Changing an antibody against SdhE, round by round

The target is the FAD assembly factor SdhE from Piscirickettsiaceae: MTVESEQQLLQWKRLQFNCRRGNAEVEYLLSSYCHHLNPQNPHHRDQMDDLEALLSESDQTLFEWLLQSDTAESPGLIKIPDAFKPLIQAIRCFNRNMTT

The starting antibody Fv, with heavy (HC) and light (LC) chains each numbered sequentially, is: VH: EVKLVESGGGLVQPGGSRKLSCAASGFTVSDYAMAWVRQAPGKGPEWVAFIYGLVPETYYADTVTGRFTISRENAKNTLYLEMSSLRSEDTAMYYCARSRSDSPITRALAYWGQGTSVTVSS VL: DVVMTQTPLSLPVSLGDQASISCRSSQSLLLSNRYTLLHWYLQKPGQSPKLLIYKVSNRDSGVPDRFSGSGSGTDFTLKISRVEAEDLGVYFCSQTIDSTITFGGGTKLEIK

The two are predicted to dock like this:
């Protein structure tokens, strides 16, 4: 096991912890996506970093992005940065893709 | 090893259509974000279209929206660019490119093909 | 659209010199105080572009450590500590902060 591999495992455990949210549906979506990531898979290194960046957003922001709309133009809601839109969509759709 | 090979270019009349292909090897096209980037003679690169891997959403440059369609055929591990209503300003070398990783955010293009030339002329 | 402006347009050097290329964006490339989505490419004559640096300062695989990137917000710099013949060509900065990808106009690194 390399030093980098140990750091990725620790990162993944932090991500699982940081998926906890006040809204149960938001927490479910984030945790389901995080759980599919494998810290031993180098393909997932950047995906873990992306999720870490997303999880730095507030509970209210994530609630609006994940549950209120998948469009950035919804009036009165916090705008989804364009760079985050594909990740938001992947998280929203993750379990639906698994059932098909 | 990652390899991208474009084909399908050539001479076409204004208003015509053309379909470009990019044969990929060394990775699965549906796992990565992929793009078409063009470069007119003497000019810098201009992004044309992008398709995400994990969720196959597509995005287009304003200059080609409504005229070009990016798609992929997973069974053949091939990316396509369907071009219609071609104009002289579409004349360029067309490159197929793949993102560095399966991250949907960074979209830095680490792998490029050799390009295929499209010339729109009477 | 995010406009990317590079200076200088041409940068003549002697082999072994340090080279510095500037890139400025029309808006911040920072995402959520975590990522800055600015990348650098090199295009050698007759070749397709090649990724050098992603997210400001990360060298892509196989890129020598004489290449370094820095900057934040809207102002970015690519440095080459000791220019070699293989480094000659046109350098492009690029952004991916929005749903588009835009490139700078290019900086040609050439021999004096």
């Amino acid at each position: 096991m390399t030093v980098e591999s140990e750091q990725q495992l620790l990162q993944w455990k932090r991500l699982q912890f940081n998926c906890r949210r006040g809204n149960a549906e938001v927490e479910y979506l984030l945790s389901s996506y995080c759980h599919h990531l494998n810290p031993q898979n180098p393909h997932h290194r950047d995906q873990m970093d992306d999720l870490e960046a997303l999880l730095s957003e507030s509970d209210q922001t994530l609630f609006e992005w994940l549950l209120q709309s998948d469009t950035a133009e919804s009036p009165g809601l916090i705008k989804i940065p364009d760079a985050f839109k594909p990740l938001i969509q992947a998280i929203r759709c993750f379990n639906r893709n698994m059932t098909t | 090893e990652v390899k991208l090979v474009e084909s399908g270019g050539g001479l076409v009349q204004p208003g015509g259509s053309r379909k470009l292909s990019c044969a990929a090897s060394g990775f699965t096209v549906s796992d990565y974000a992929m793009a078409w980037v063009r470069q007119a003679p003497g000019k810098g690169p201009e992004w044309v279209a992008f398709i995400y891997g994990l969720v196959p959403e597509t995005y287009y440059a304003d200059t080609v929206t409504g005229r070009f369609t990016i798609s992929r055929e997973n069974a053949k591990n091939t990316l396509y660019l369907e071009m219609s209503s071609l104009r002289s300003e579409d004349t360029a070398m067309y490159y197929c490119a793949r993102s560095r990783s399966d991250s949907p955010i960074t979209r830095a293009l680490a792998y490029w093909g050799q390009g295929t030339s499209v010339t729109v002329s009477s | 659209d995010v406009v990317m402006t590079q200076t200088p347009l041409s940068l003549p050097v002697s082999l072994g010199d340090q080279a510095s290329i500037s890139c400025r964006s029309s808006q911040s490339l920072l995402l959520s105080n975590r990522y800055t989505l600015l990348h650098w490419y090199l295009q050698k004559p007759g070749q397709s572009p090649k990724l050098l640096i992603y997210k400001v300062s990360n060298r892509d695989s196989g890129v020598p450590d004489r290449f370094s990137g820095s900057g934040s917000g809207t102002d970015f710099t690519l440095k080459i500590s000791r220019v070699e013949a293989e480094d000659l060509g046109v350098y492009f900065c690029s952004q991916t902060i929005d749903s588009t990808i835009t490139f700078g106009g290019g900086t040609k690194l050439e021999i004096k």

All structures and binding outcomes here are computed, and none has been checked by experiment.

Round 1. What happens with HC E57->V, in CDR-H2?

Prediction: Binding is improved, and V57 is carried forward. Glutamate only grazed target Q89, whereas valine rests against it, perhaps because an uncharged side chain is easier to bury. HC L54 also gains contact with target H36 and F94, and HC I105 with target L87.

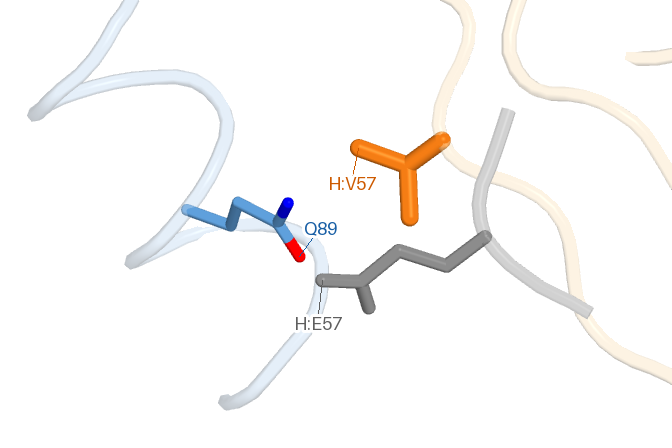
HC E57->V beside target Q89, with the old side chain gray, the new one orange and the target blue. Throughout, dashed lines are the polar contacts of just the one model drawn; the text counts only contacts that most of the models share.

Round 2. How does the design respond to HC D102->T in CDR-H3 with LC S99->Y in CDR-L3?

Prediction: It ranks worse, so both are dropped. Aspartate brushed target Q47; threonine hydrogen-bonds to it and to the target H43 backbone. Tyrosine turns a faint contact with target D82 into packing and a backbone hydrogen bond. Losing HC L54's contacts with target H36 and F94 may offset these gains, but neither change can be blamed alone.

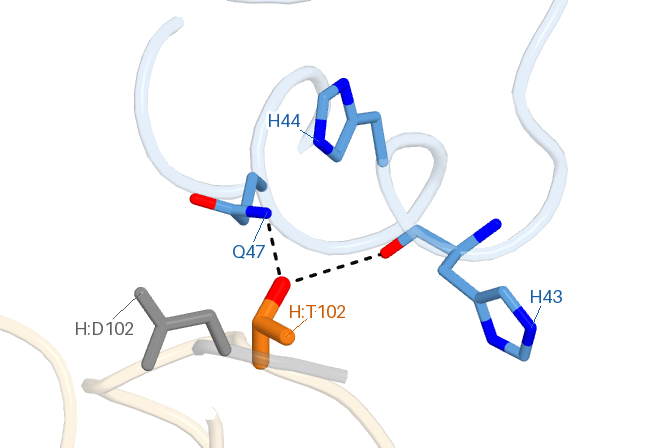
HC D102->T with target H43, H44 and Q47.

Round 3. What does HC P104->L do in CDR-H3?

Prediction: The modelled interaction gets stronger, and L104 is kept. Like proline, leucine lies against the hydrophobic target residues P86 and L87, but it adds a backbone hydrogen bond to target D50. Proline has no backbone NH to donate, which plausibly explains the gain. HC D102 also bonds to target Q47, although HC L54 and V57 lose their packing.

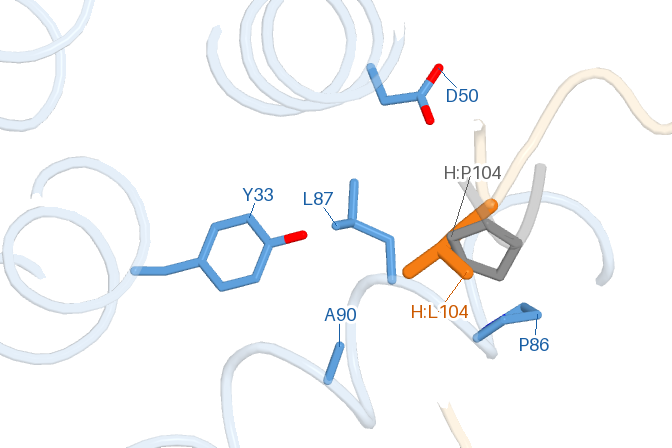
HC P104->L with target Y33, D50, P86, L87 and A90.

Round 4. What follows from LC R34->G, in CDR-L1?

Prediction: This is a far poorer predicted binder, and R34 stays. Neither residue holds a steady target contact here, but LC Y35 loses a hydrogen bond to target D50, LC L31 leaves target P81, and HC V55 leaves target A90. Glycine's flexibility may unsettle the loop that positions L31 and Y35.

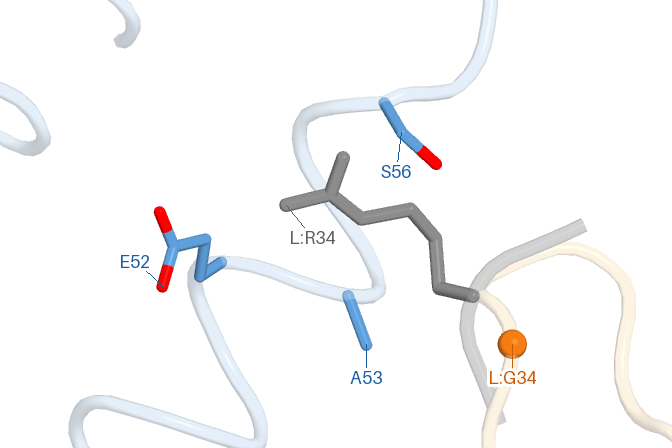
LC R34->G with target E52, A53 and S56.

Round 5. How does HC L54->N fare in CDR-H2?

Prediction: Binding is essentially unchanged, and leucine is retained. By this stage it only skims target Q47, and asparagine makes no lasting contact, so there seems to be little packing to lose.

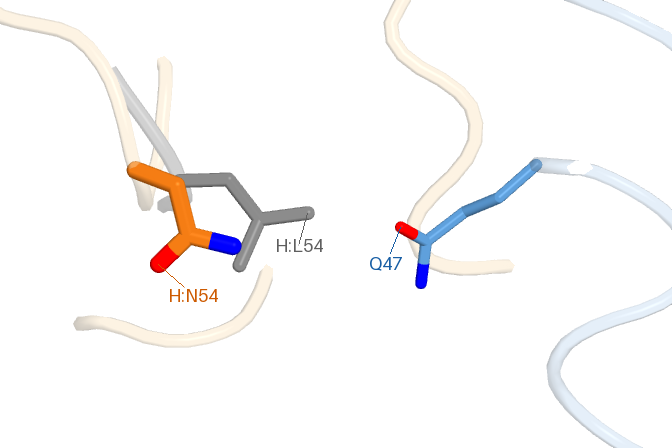
HC L54->N near target Q47.

Round 6. What is the effect of LC L37->V, in CDR-L1?

Prediction: It scores below the best design so far and is set aside. The shorter valine gives up leucine's faint contact with target A83, and LC L31 loses target P81. New contacts from LC R34 to target E52 and LC K55 to target D49, the latter a salt bridge, do not compensate. Leucine may help support the loop.

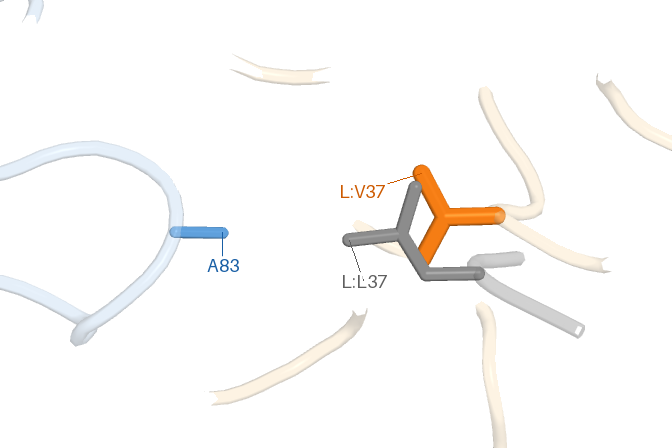
LC L37->V near target A83.

Round 7. What about HC L54->Q?

Prediction: The design ranks about level, and L54 stays. Glutamine grazes target Q47 just as leucine does. Together with asparagine, this suggests a peripheral position that tolerates polar side chains.

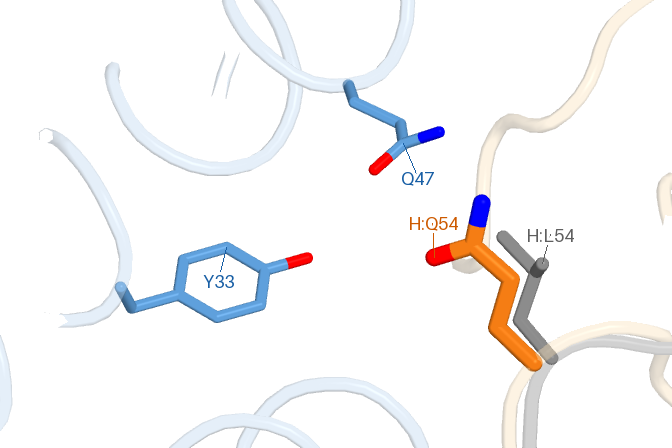
HC L54->Q with target Y33 and Q47.

Round 8. What comes of LC Y35->F, in CDR-L1?

Prediction: Binding holds roughly steady, and tyrosine is retained. Phenylalanine loses the hydrogen bonding to target D50's side chain and backbone but still lies against target D49, D50 and A53. The ring appears to matter more than its hydroxyl.

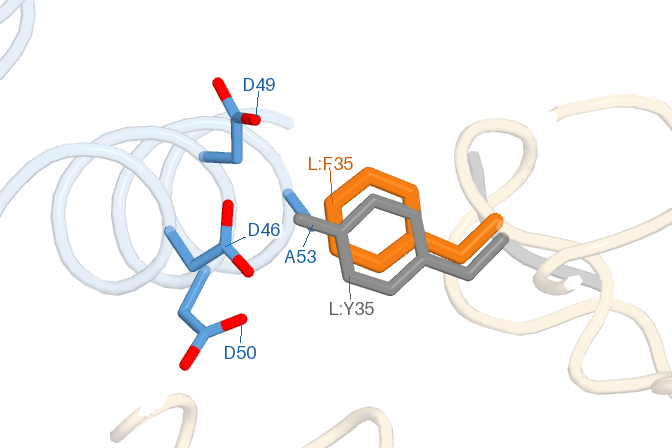
LC Y35->F with target D46, D49, D50 and A53.

Round 9. Where does HC Y52->Q in CDR-H2, paired with LC S99->G, leave the design?

Prediction: Binding is reduced, and neither is adopted. Glutamine still meets target P86, while glycine stays faintly in touch with target D82 and now A83. The contacts do not explain the decline. An aromatic ring may cover proline better, or glycine may loosen CDR-L3.

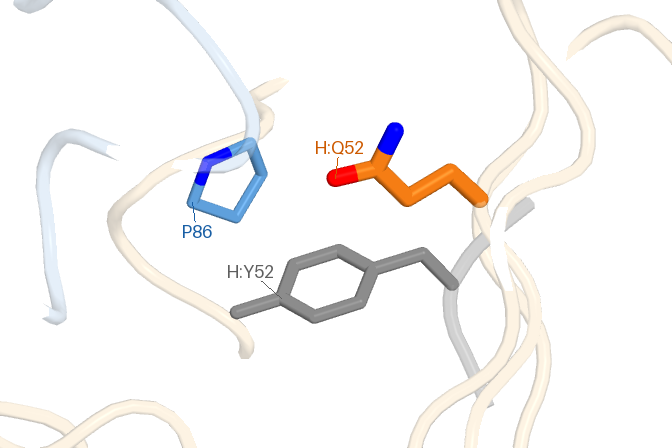
HC Y52->Q beside target P86.

Round 10. What happens when LC L31->F and LC Y35->R enter CDR-L1 together?

Prediction: The design ranks far worse, and both are discarded. Phenylalanine keeps leucine's contacts with target A83 and F84 but loses P81. Arginine forms a salt bridge with target D50 yet gives up tyrosine's packing on D50 and A53. Target D46 also switches salt-bridge partner from HC R100 to LC K55. The pair seems to disturb the fit more than charge pairing can repay.

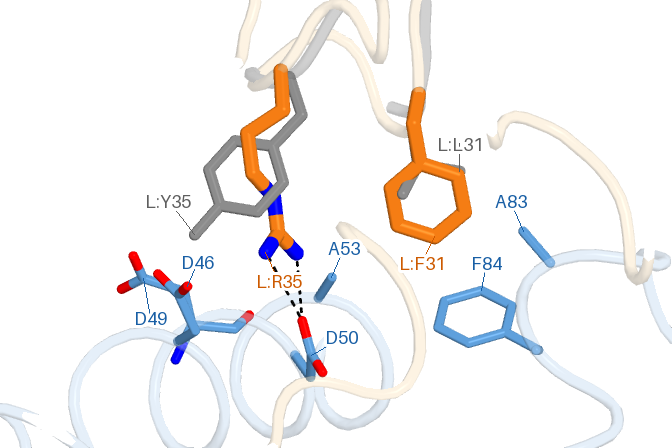
LC Y35->R and L31->F with target D46, D49, D50, A53, A83 and F84, the old binder laid onto the new pose.

Round 11. How does LC R34->H compare?

Prediction: There is no real change in predicted binding, so R34 remains. Neither side chain engages the target steadily. Since histidine is tolerated, glycine's penalty probably reflects loop shape more than lost charge.

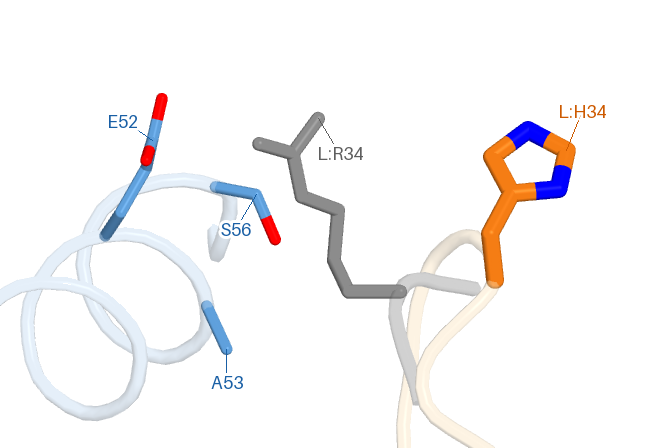
LC R34->H with target E52, A53 and S56.

Round 12. What results from HC D102->R with LC D98->S, in CDR-L3?

Prediction: This is a better predicted binder, and both changes are carried forward. Arginine keeps aspartate's packing on target H43 and Q47, without the hydrogen bond to Q47. Serine sits more loosely against target D82 than aspartate did, while neighbouring LC S99 gains a hydrogen bond to it. Removing negative charge near target D46, D50 and D82 may ease repulsion, though the credit cannot be divided.

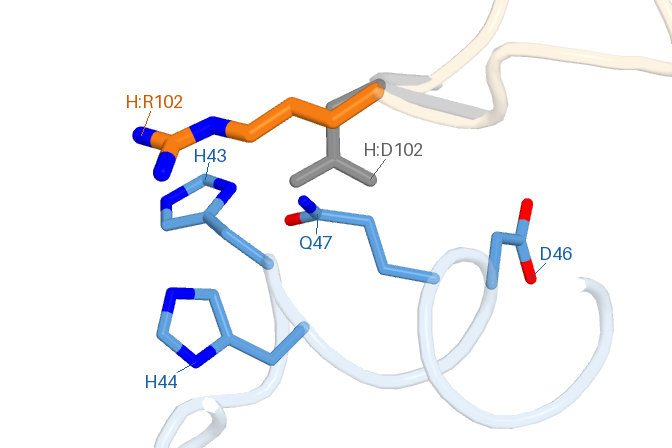
HC D102->R with target H43, H44, D46 and Q47.

Round 13. What does combining HC Y52->Q and LC R34->G do?

Prediction: The modelled interaction gets weaker, and the pair is dropped. Glutamine stays on target P86 and adds a hydrogen bond to its backbone. Glycine loses arginine's slight touch on target A53, while LC L31 leaves target P81 and LC Y35 leaves target D49. This resembles the loop disturbance from glycine alone, so glutamine's share is uncertain.

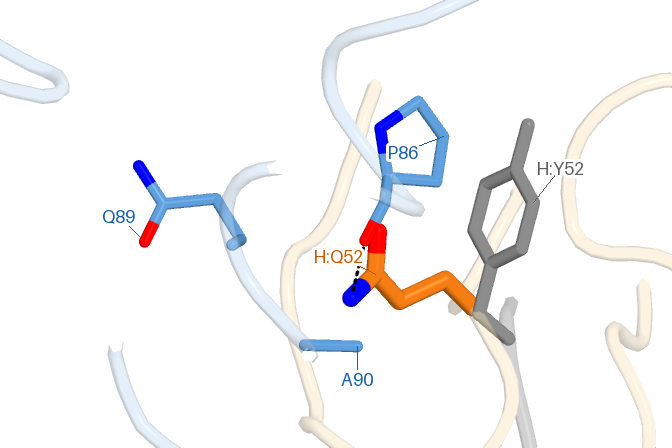
HC Y52->Q with target P86, Q89 and A90.

Round 14. How do HC V29->F in CDR-H1 and LC I97->Y in CDR-L3 fare together?

Prediction: They score about even with the best design so far and are not kept. HC position 29 has no steady target contact either way. Tyrosine preserves isoleucine's backbone-to-backbone hydrogen bond with target A83, which needs no particular side chain. HC R102 gains hydrogen bonds to target H43 and D46, perhaps balancing those bonds to D46 lost by HC R100 and S101.

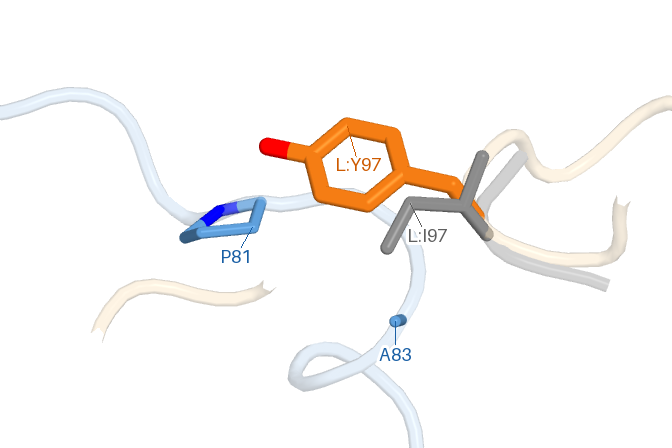
LC I97->Y with target P81 and A83.

Round 15. What is the outcome of HC V57->F?

Prediction: Binding stays much the same, and valine remains. Valine now only brushes target Q89, whereas phenylalanine spreads over target K85, P86 and Q89. There is room for a ring, but the added contact brings no evident benefit.

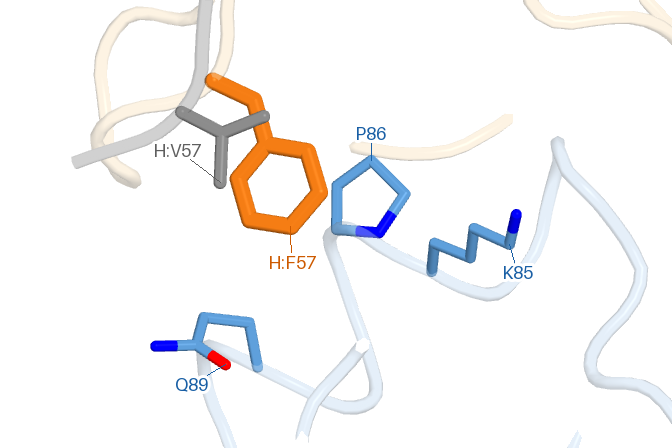
HC V57->F with target K85, P86 and Q89.

Round 16. What does LC T100->P do in CDR-L3?

Prediction: It ranks worse, so threonine stays. Neither residue contacts the target steadily, but adjacent LC S99 loses a hydrogen bond and its packing with target D82. Proline's constrained backbone probably shifts this neighbour.

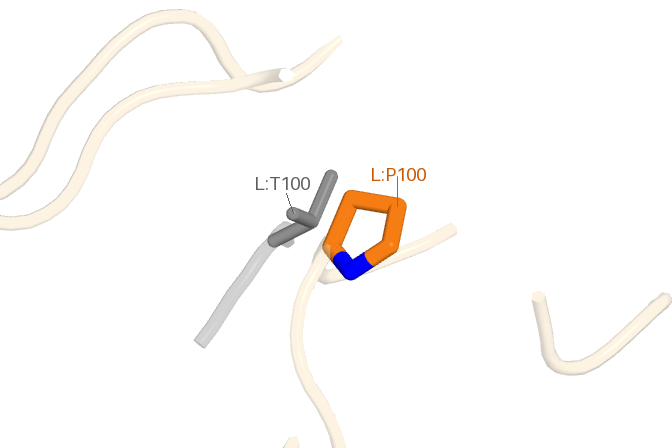
LC T100->P, with no target residue close enough to be drawn.

Round 17. How does the design respond to HC V55->L, in CDR-H2?

Prediction: Binding is reduced, and valine is retained. Valine sits against the small target A90; leucine meets target Q89 and C93 instead, and HC L104 loses target L87. The longer side chain may push the binder off its seat.

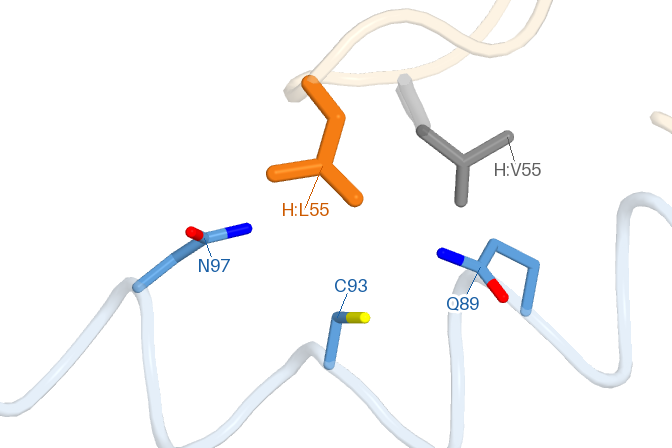
HC V55->L with target Q89, C93 and N97, the old binder laid onto the new pose.

The best design overall comes from round 12 and carries HC E57->V, HC P104->L, HC D102->R and LC D98->S. It ranks far better than the start, with a confidently predicted interface.

Its sequence is: VH: EVKLVESGGGLVQPGGSRKLSCAASGFTVSDYAMAWVRQAPGKGPEWVAFIYGLVPVTYYADTVTGRFTISRENAKNTLYLEMSSLRSEDTAMYYCARSRSRSLITRALAYWGQGTSVTVSS VL: DVVMTQTPLSLPVSLGDQASISCRSSQSLLLSNRYTLLHWYLQKPGQSPKLLIYKVSNRDSGVPDRFSGSGSGTDFTLKISRVEAEDLGVYFCSQTISSTITFGGGTKLEIK

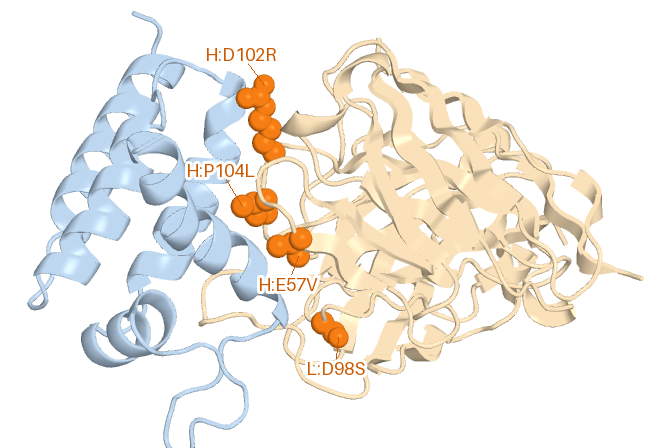
The whole final complex, target pale blue and binder pale orange, with side chains that differ from the start as orange spheres.

The predictions favor hydrophobic cover for the target's stretch from P81 to A90: LC L31 on P81, A83 and F84, HC I105 on F84, HC L104 on P86 and L87, HC Y52 on P86, and a compact HC V55 on A90. At HC 57, valine or phenylalanine is preferred to glutamate.

For the target's acidic residues, they favor hydrogen-bond donors and little nearby negative charge. HC R100 and S101 meet D46, HC S103 and the L104 backbone meet D50, and LC S99 meets D82, with HC R102 and LC S98 supported as a pair. LC 35 suits an aromatic ring against target D49 and A53, while LC 97 holds target A83 through its backbone.

The changes to avoid, by these predictions, are glycine at LC 34, valine at LC 37, proline at LC 100 or HC 104, leucine at HC 55, and LC F31 combined with R35. Residues that hardly meet the target still deserve care, because they appear to hold their neighbours in place.